The target was an immunity protein 30 domain-containing protein from Pseudomonas, possibly a single domain of it: MDQAIFEQWKIQLELLDRYENQADCQMFLAMVEAVTHCLSDDVIDVLLGTFGNAHDHGVQESVMRVLDQAPPQRYAARLAAGFEALMEASSEREWPLILLGRLFNSNDDSGAAALLEQVAKGDVLHAFLRSDGFLEEYPQAEVLLPRYGL

The starting design was a 93-residue minibinder: SLFRLFLKLLNFFMFFLSEEEADKWAEEMKKLEIKVEKLSDEIVRFIIDDEEKKEEFVRRFSESILELMKKLAKNSKDPFVKALFKRIIKILE

In silico complex, binder last:
């Protein structure tokens, strides 16, 4: 995606009232689905930035389906980089747990490994990965975390 | 509504105009006293200070906007632009 096109896509996506207006929701989904084959770092950052506390009526599931088309290493890097902001934006929702699950639900460890390579010791993501809530959901992390000094 | 959607995304649609189309639309906006601001040699941004004027522009140019979308859905070299405007056309029809 051309950088100028990306900037306009981001601006217009942020103007849409996807939860309260049906036409805006349809346009939002069209704009999100159109990036399925253009999932650069910046595009992934914008999509991750759409998760918040508002009741989403299933809209955010469509965003997650598009994010699933990203290379796992790229998705993991952007999720780790933006994790503190995600925690702050979605303090009343389980989006951080759900979005990490896209990496930890895999039959192989490559997605989880890509994330763990990005974790800064002692930051918010590290604390979250060690939390009882996360480890109850993804117990394989107890084995994986020590491999990365986490 | 469709009309409100065009209003929200007017600057987005205009970003994809050809030079000839941009000149034509800029001339029509001057007739409606809509301010045009040049951000660079290659990027023109339309500043609409009055929602009534923006609404009048959209009412006059809705057919041309739809034709632009159809051209982009068919002819754009950017796969994202093609995919986007194919989806947008379905919403509008």
């Amino acid at each position: 995606m051309d950088q100028a096109i990306f900037e306009q896509w981001k601006i217009q996506l942020e103007l849409l009232d996807r939860y309260e207006n049906q036409a805006d929701c349809q346009m939002f989904l069209a704009m999100v689905e159109a990036v399925t084959h253009c999932l650069s770092d910046d595009v992934i950052d914008v999509l991750l930035g759409t998760f918040g506390n508002a009741h989403d009526h299933g809209v955010q599931e469509s965003v997650m389906r598009v994010l699933d088309q990203a290379p796992p290493q790229r998705y993991a890097a952007r999720l780790a980089a933006g994790f503190e902001a995600l925690m702050e934006a979605s303090s009343e929702r389980e989006w951080p747990l759900i979005l990490l699950g896209r990496l930890f639900n895999s039959n192989d460890d490559s997605g989880a490994a890509a994330l763990l390579e990005q974790v800064a010791k002692g930051d918010v993501l590290h604390a979250f990965l060690r939390s009882d809530g996360f480890l109850e959901e993804y117990p394989q992390a107890e084995v994986l975390l020590p491999r990365y000094g986490l | 509504s469709l009309f409100r959607l065009f209003l929200k995304l007017l600057n987005f649609f205009m970003f994809f105009l050809s030079e000839e189309e941009a000149d034509k639309w800029a001339e029509e906006m001057k007739k409606l006293e809509i301010k045009v601001e040049k951000l660079s040699d290659e990027i023109v941004r339309f500043i609409i200070d009055d929602e009534e004027k923006k609404e009048e522009f959209v009412r006059r140019f809705s057919e041309s906007i739809l034709e632009l979308m159809k051209k982009l859905a068919k002819n754009s070299k950017d796969p994202f632009v093609k995919a986007l405007f194919k989806r947008i056309i379905k919403i509008l029809e």

The site was largely helical, with nonpolar target residues such as Ile5, Trp9, Met27, Ala30, Met31 and Ala34 bordered by the polar Gln8, Gln12, Asp24 and Glu33. The binder met it with its first helix (Leu5, Lys8, Leu9, Phe12, Phe15, Phe16) and its fourth (Phe80, Ala83, Leu84, Arg87, Ile88, Ile91). All structures and effects here came from a structure prediction model, and real binding may differ.

Each mutant was made from the running best, initially the starting design, and compared with it. Substitutions always refer to the binder.

When Ile43Phe was introduced in the second strand, the predicted complex was weaker. The isoleucine had no steady target contact, whereas the ring reached the target's Gln8 and Ile11. Binder Leu5 meanwhile lost target Met27, so accommodating the ring may have disturbed packing elsewhere.

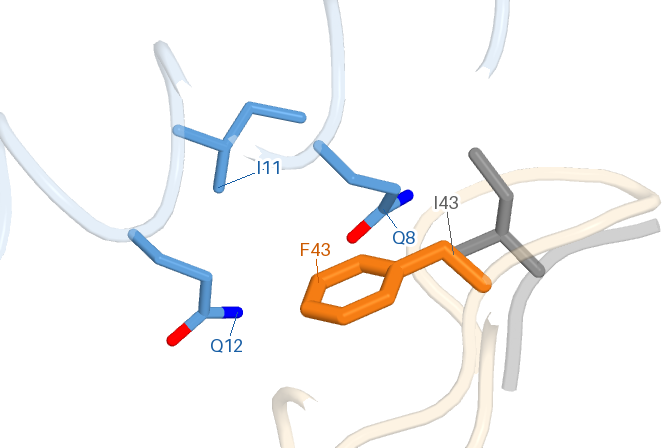
Ile43Phe near target Gln8, Ile11 and Gln12, with the old binder overlaid on the new pose (old side chain gray, new orange, target residues blue). The close-ups each come from a single predicted structure, whose polar contacts are dashed; the discussion ignores those that don't recur across predictions.

With Ile88Trp in the fourth helix, the binder's modelled hold loosened. Both side chains touched target Met27, so the bulky indole found no new partner. Despite gains elsewhere, binder Phe15 lost target Ala4 and Gln8, suggesting that the extra volume shifted the fit.

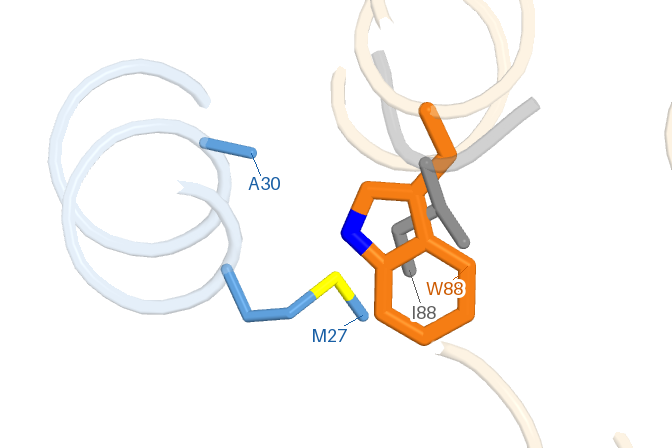
Ile88Trp beside target Met27 and Ala30.

Once Ala83Arg was considered, binding was expected to stay level. Alanine had rested against target Ala34; arginine hydrogen-bonded to that residue's backbone and reached His37. The cost of ordering a long, flexible side chain may have offset these contacts.

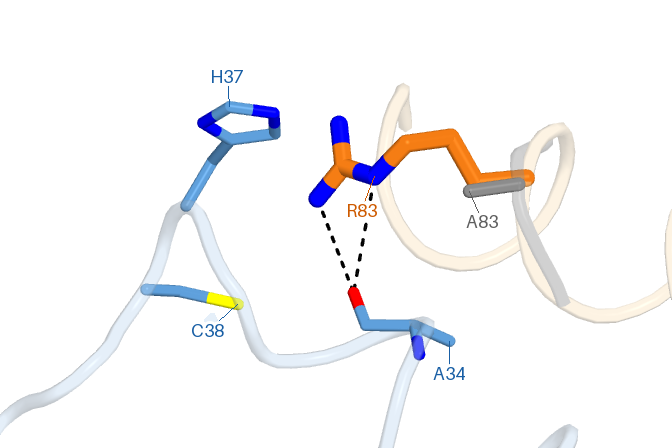
Ala83Arg with target Ala34, His37 and Cys38.

When Leu9Val shortened a first-helix side chain, the computed complex was about as tight as before. Valine kept target Met27 but lost Gln12, while binder Arg4 gained Asn21 and Asp24 on the target. Leucine's full reach seemed dispensable.

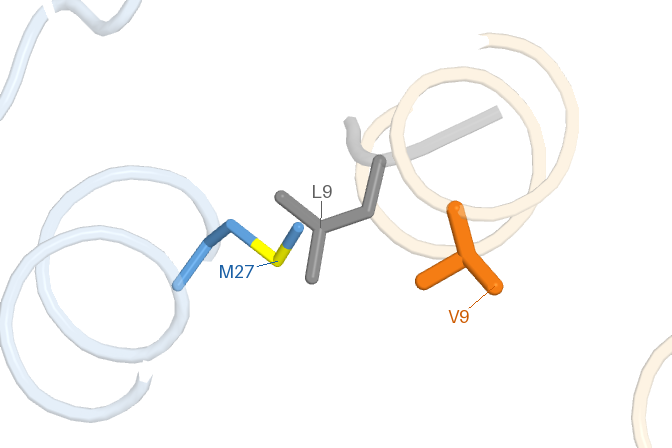
Leu9Val near target Met27, with the old binder overlaid on the new pose.

With Phe15Glu and Leu84Val together, the predicted hold loosened drastically, and the binder could not be placed reliably. Phe15 had covered target Ala4, Ile5 and Gln8, and Leu84 had covered Met31 and Ala34. Adding charge to one patch and removing bulk from the other could each have hurt, but their shares could not be separated.

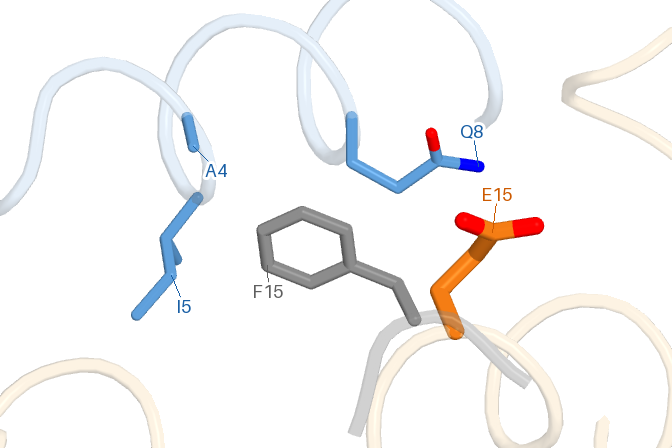
Phe15Glu with target Ala4, Ile5 and Gln8.

For Trp25Ile with Leu84Phe, binding was expected to increase, and this mutant became the running best. Position 25, in the second helix, had no steady target contact in either form. Phe84 kept target Met31 and Ala34 and added Ala30, while binder Phe12 gained target Trp9. A broad ring plausibly suited the low surface formed by the alanines, although neither substitution was tested alone.

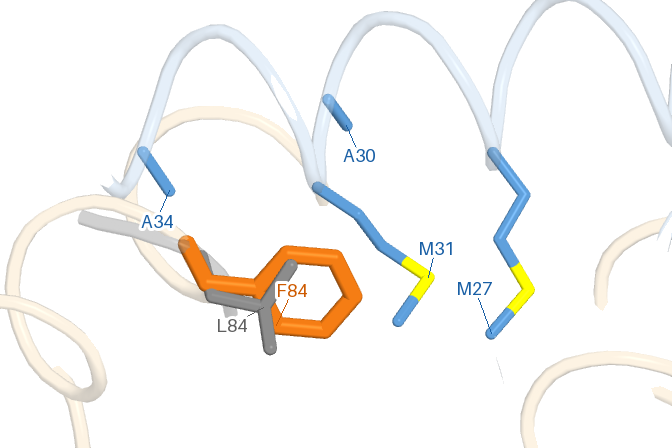
Leu84Phe against target Met27, Ala30, Met31 and Ala34.

When Lys8Pro and Leu9Val were introduced, the modelled complex was essentially no different in strength. Position 8 exchanged its salt bridge to target Asp24 for contacts with Ala23 and Met27, while Val9 only grazed Met27. Binder Leu5 picked up target Ala23 and Gln26, perhaps compensating.

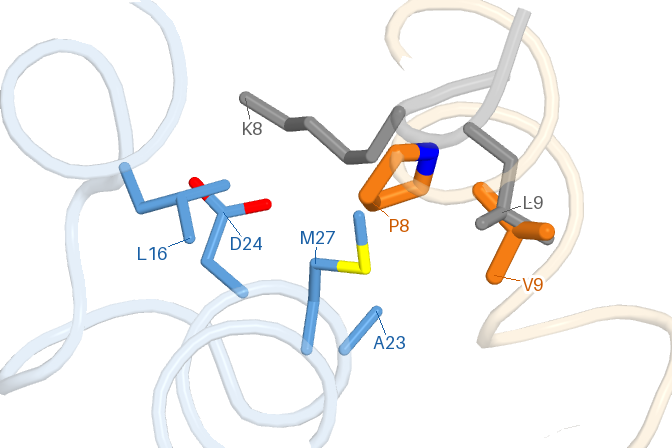
Lys8Pro and Leu9Val near target Leu16, Ala23, Asp24 and Met27.

With Ser40Pro in the first strand, the predicted grip held steady. Neither residue made lasting contact with the target, and binder Ile43 lost its contact with target Leu15 at no evident cost.

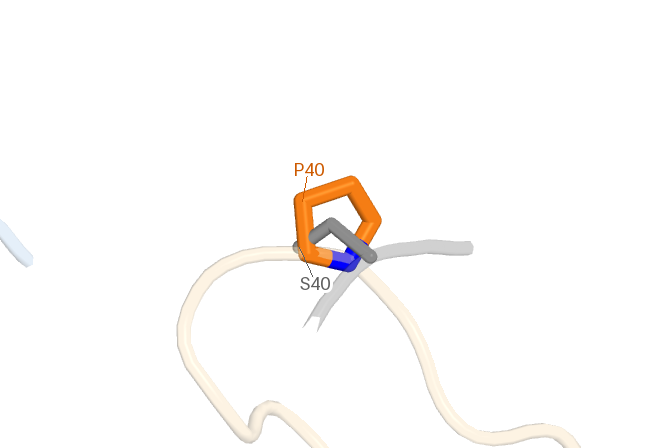
Ser40Pro, with no target residue close enough to draw.

Once Leu5Thr and Phe12Ser were combined, expected binding fell sharply, leaving no trustworthy binding arrangement. Leu5 had touched target Met27, and Phe12 had spanned Gln8, Trp9, Gln12, Met27 and Met31. A small hydroxyl side chain could hardly replace that ring, making Phe12Ser the likelier cause, though the pairing left this unproven.

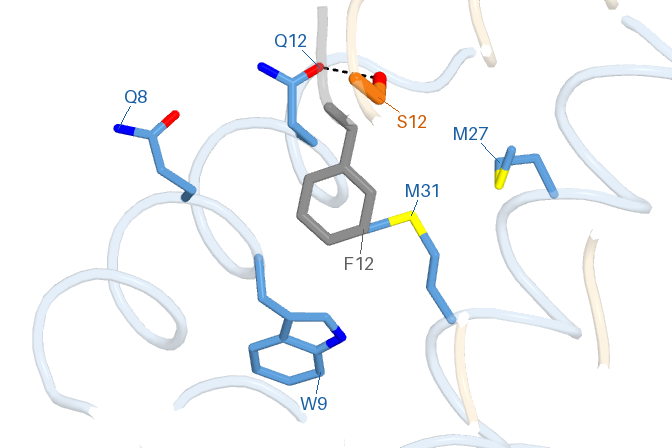
Phe12Ser with target Gln8, Trp9, Gln12, Met27 and Met31.

When Arg87Lys was introduced, the computed complex was about equally tight. Lysine reproduced arginine's packing against target Ala30 and Glu33 and its salt bridge to Glu33, as might be expected of another long, positive side chain.

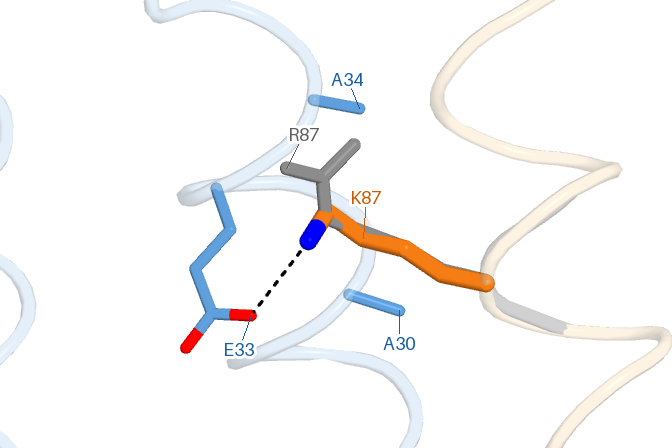
Arg87Lys beside target Ala30, Glu33 and Ala34.

With Asn11Leu in the first helix, the modelled hold loosened. Leucine settled against target Gln12, which asparagine had only brushed, but a nonpolar group may have gained little at this polar edge. Binder Glu42 also approached target Glu7, a potentially repulsive pairing.

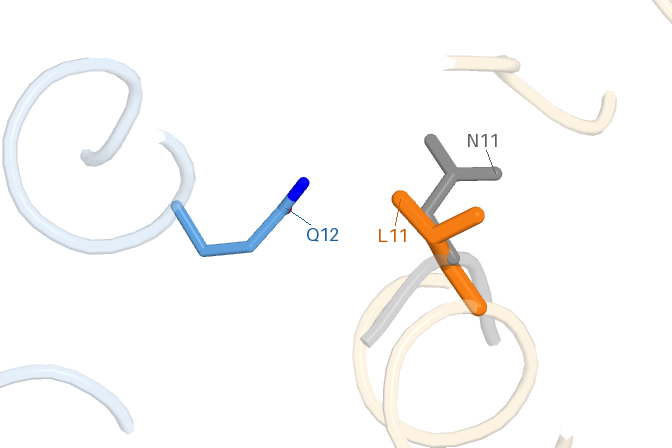
Asn11Leu near target Gln12.

Once Ile43Phe was tried on the current running best, binding was again expected to decrease. The residue traded target Leu15 for Gln8, and a new salt bridge from binder Arg4 to target Asp24 did not rescue it. The ring seemed a poor fit in both backgrounds.

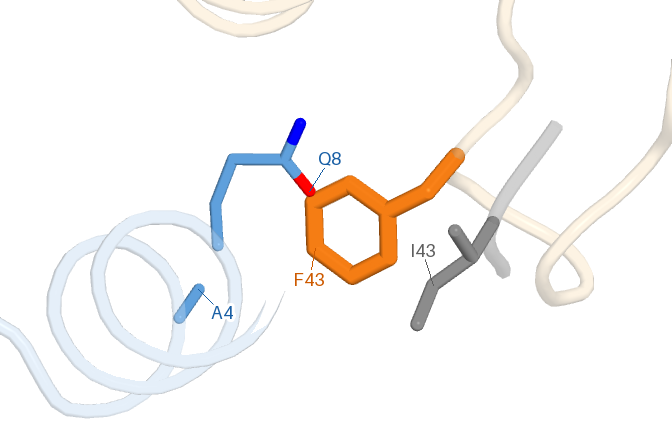
Ile43Phe near target Ala4 and Gln8, with the old binder overlaid on the new pose.

When Phe15Ile was introduced, the predicted complex was weaker. Isoleucine kept target Ile5 and Gln8 but lost Ala4, and binder Phe12 lost target Met27 and Met31. The ring at 15 may therefore have helped seat the first helix in a way that a smaller, branched side chain could not.

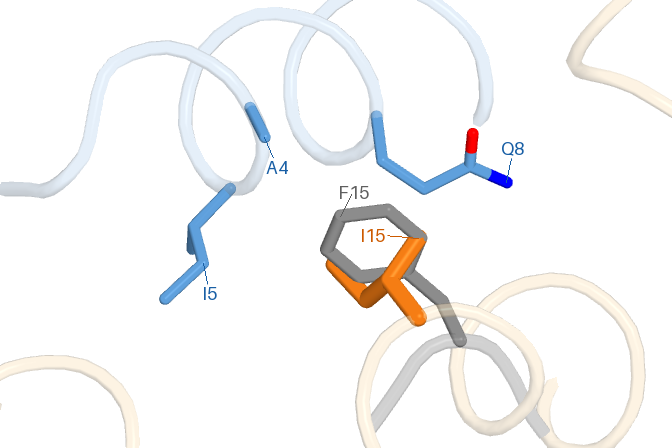
Phe15Ile against target Ala4, Ile5 and Gln8.

With Phe13Met, the computed hold tightened, and the mutant became the running best. Neither side chain touched the target steadily, so the effect was presumably indirect. Binder Arg4 gained a hydrogen bond to target Asn21 and a salt bridge to Asp24. Those contacts had also appeared in the Leu9Val mutant without a predicted gain, so they did not fully explain the result.

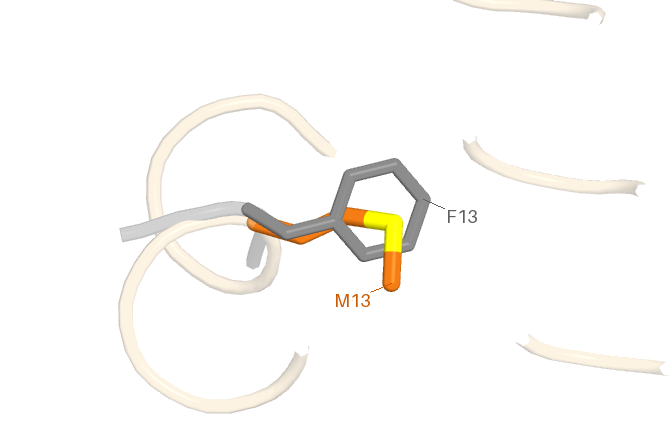
Phe13Met, with no target residue near enough to show.

Once Lys8Pro was considered alone, binding was expected to decrease. Lysine had lain against target Leu16 and Asp24, whereas proline touched only Met27, and binder Arg4 lost its links to Asn21 and Asp24. Proline had been tolerated alongside Leu9Val before Phe13Met, so its cost apparently depended on the surrounding residues.

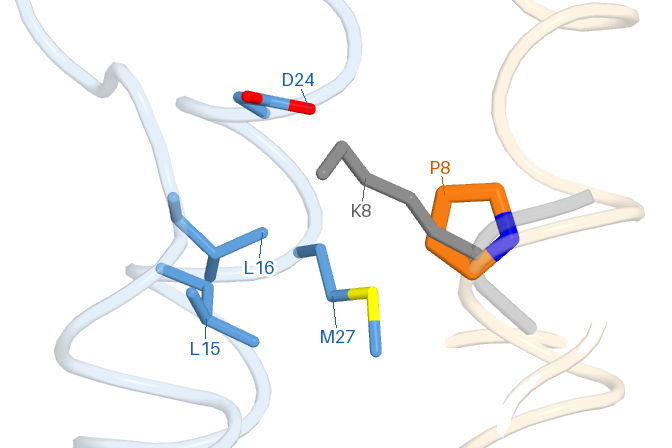
Lys8Pro with target Leu15, Leu16, Asp24 and Met27.

When Lys8Gly was introduced, the modelled complex was far weaker. Glycine gave up target Leu16 and Asp24 and scarcely reached Met27. Both glycine and proline can destabilize a helix, but proline had at least offered a ring for packing, which may explain its milder effect.

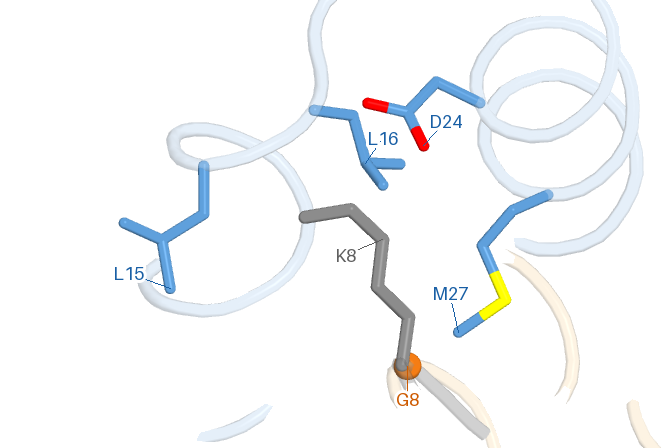
Lys8Gly with target Leu15, Leu16, Asp24 and Met27.

With Arg87Ile, the predicted hold tightened, and this mutant became the running best. Isoleucine gave up the salt bridge to target Glu33 but still packed against it and Ala30, and added Ala34. Elsewhere some contacts were gained and others lost. Since lysine had merely matched arginine, compact nonpolar packing seemed worth more here than an ion pair.

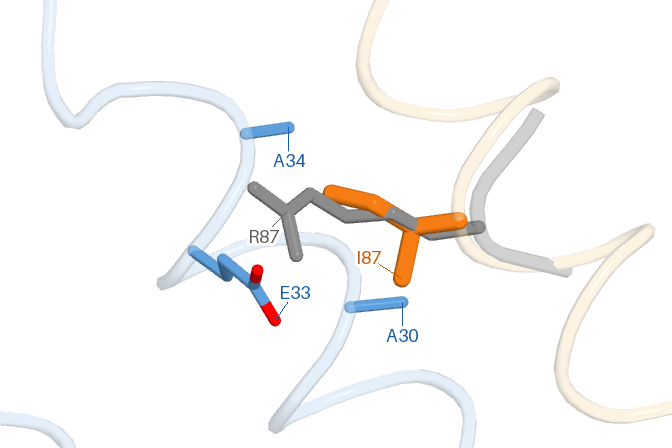
Arg87Ile against target Ala30, Glu33 and Ala34.

Once Asn11Leu was paired with Lys90Arg, expected binding dropped steeply. Arg90 formed a salt bridge to target Glu33 where lysine had made no steady contact, position 11 stayed clear of the target, and binder Phe12 lost target Gln8. Asn11Leu had been unfavorable alone, but the contacts did not account for so large a fall.

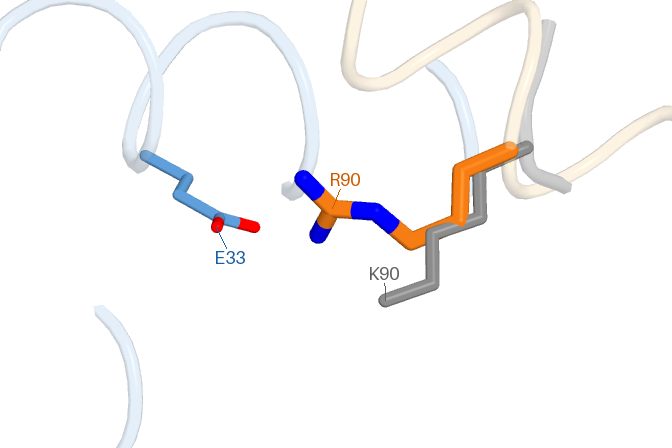
Lys90Arg near target Glu33.

The best design overall carried Phe13Met, Trp25Ile, Leu84Phe and Arg87Ile. It had a confidently modelled interface and was predicted to bind far better than the starting design.

Its sequence was: SLFRLFLKLLNFMMFFLSEEEADKIAEEMKKLEIKVEKLSDEIVRFIIDDEEKKEEFVRRFSESILELMKKLAKNSKDPFVKAFFKIIIKILE

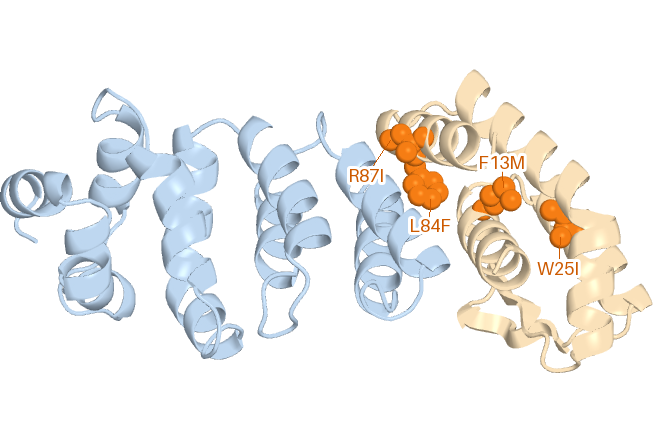
The whole final complex, with the target pale blue, the binder pale orange and the side chains changed from the start as orange spheres.

The predictions favored broad nonpolar coverage from two binder helices. On the first, that meant aromatic rings at 12, over target Gln8, Gln12, Met27 and Met31, and at 15, beside Gln8. On the fourth, it meant Phe84 and the compact Ile87 over the target's Ala30 and Ala34, although Phe84 arrived only together with Trp25Ile. Binder Phe16 and Phe80 also covered target Ile5, with Phe80 extending to Trp9 and Val35, but neither was varied.

At the edge, the predictions favored a long side chain at binder position 8, where lysine reached target Leu16 and Asp24, with binder Arg4 pairing with that aspartate. Methionine was preferred to phenylalanine at 13, away from the target, while positions 9, 40 and 83 tolerated the changes tried.

The predictions disfavored glycine at 8 (and proline, depending on context), leucine at 11, isoleucine at 15, bulky rings at 43 and 88, and paired substitutions that shrank or added polarity to the main nonpolar contacts. An extra salt bridge or hydrogen bond was no guarantee of stronger predicted binding.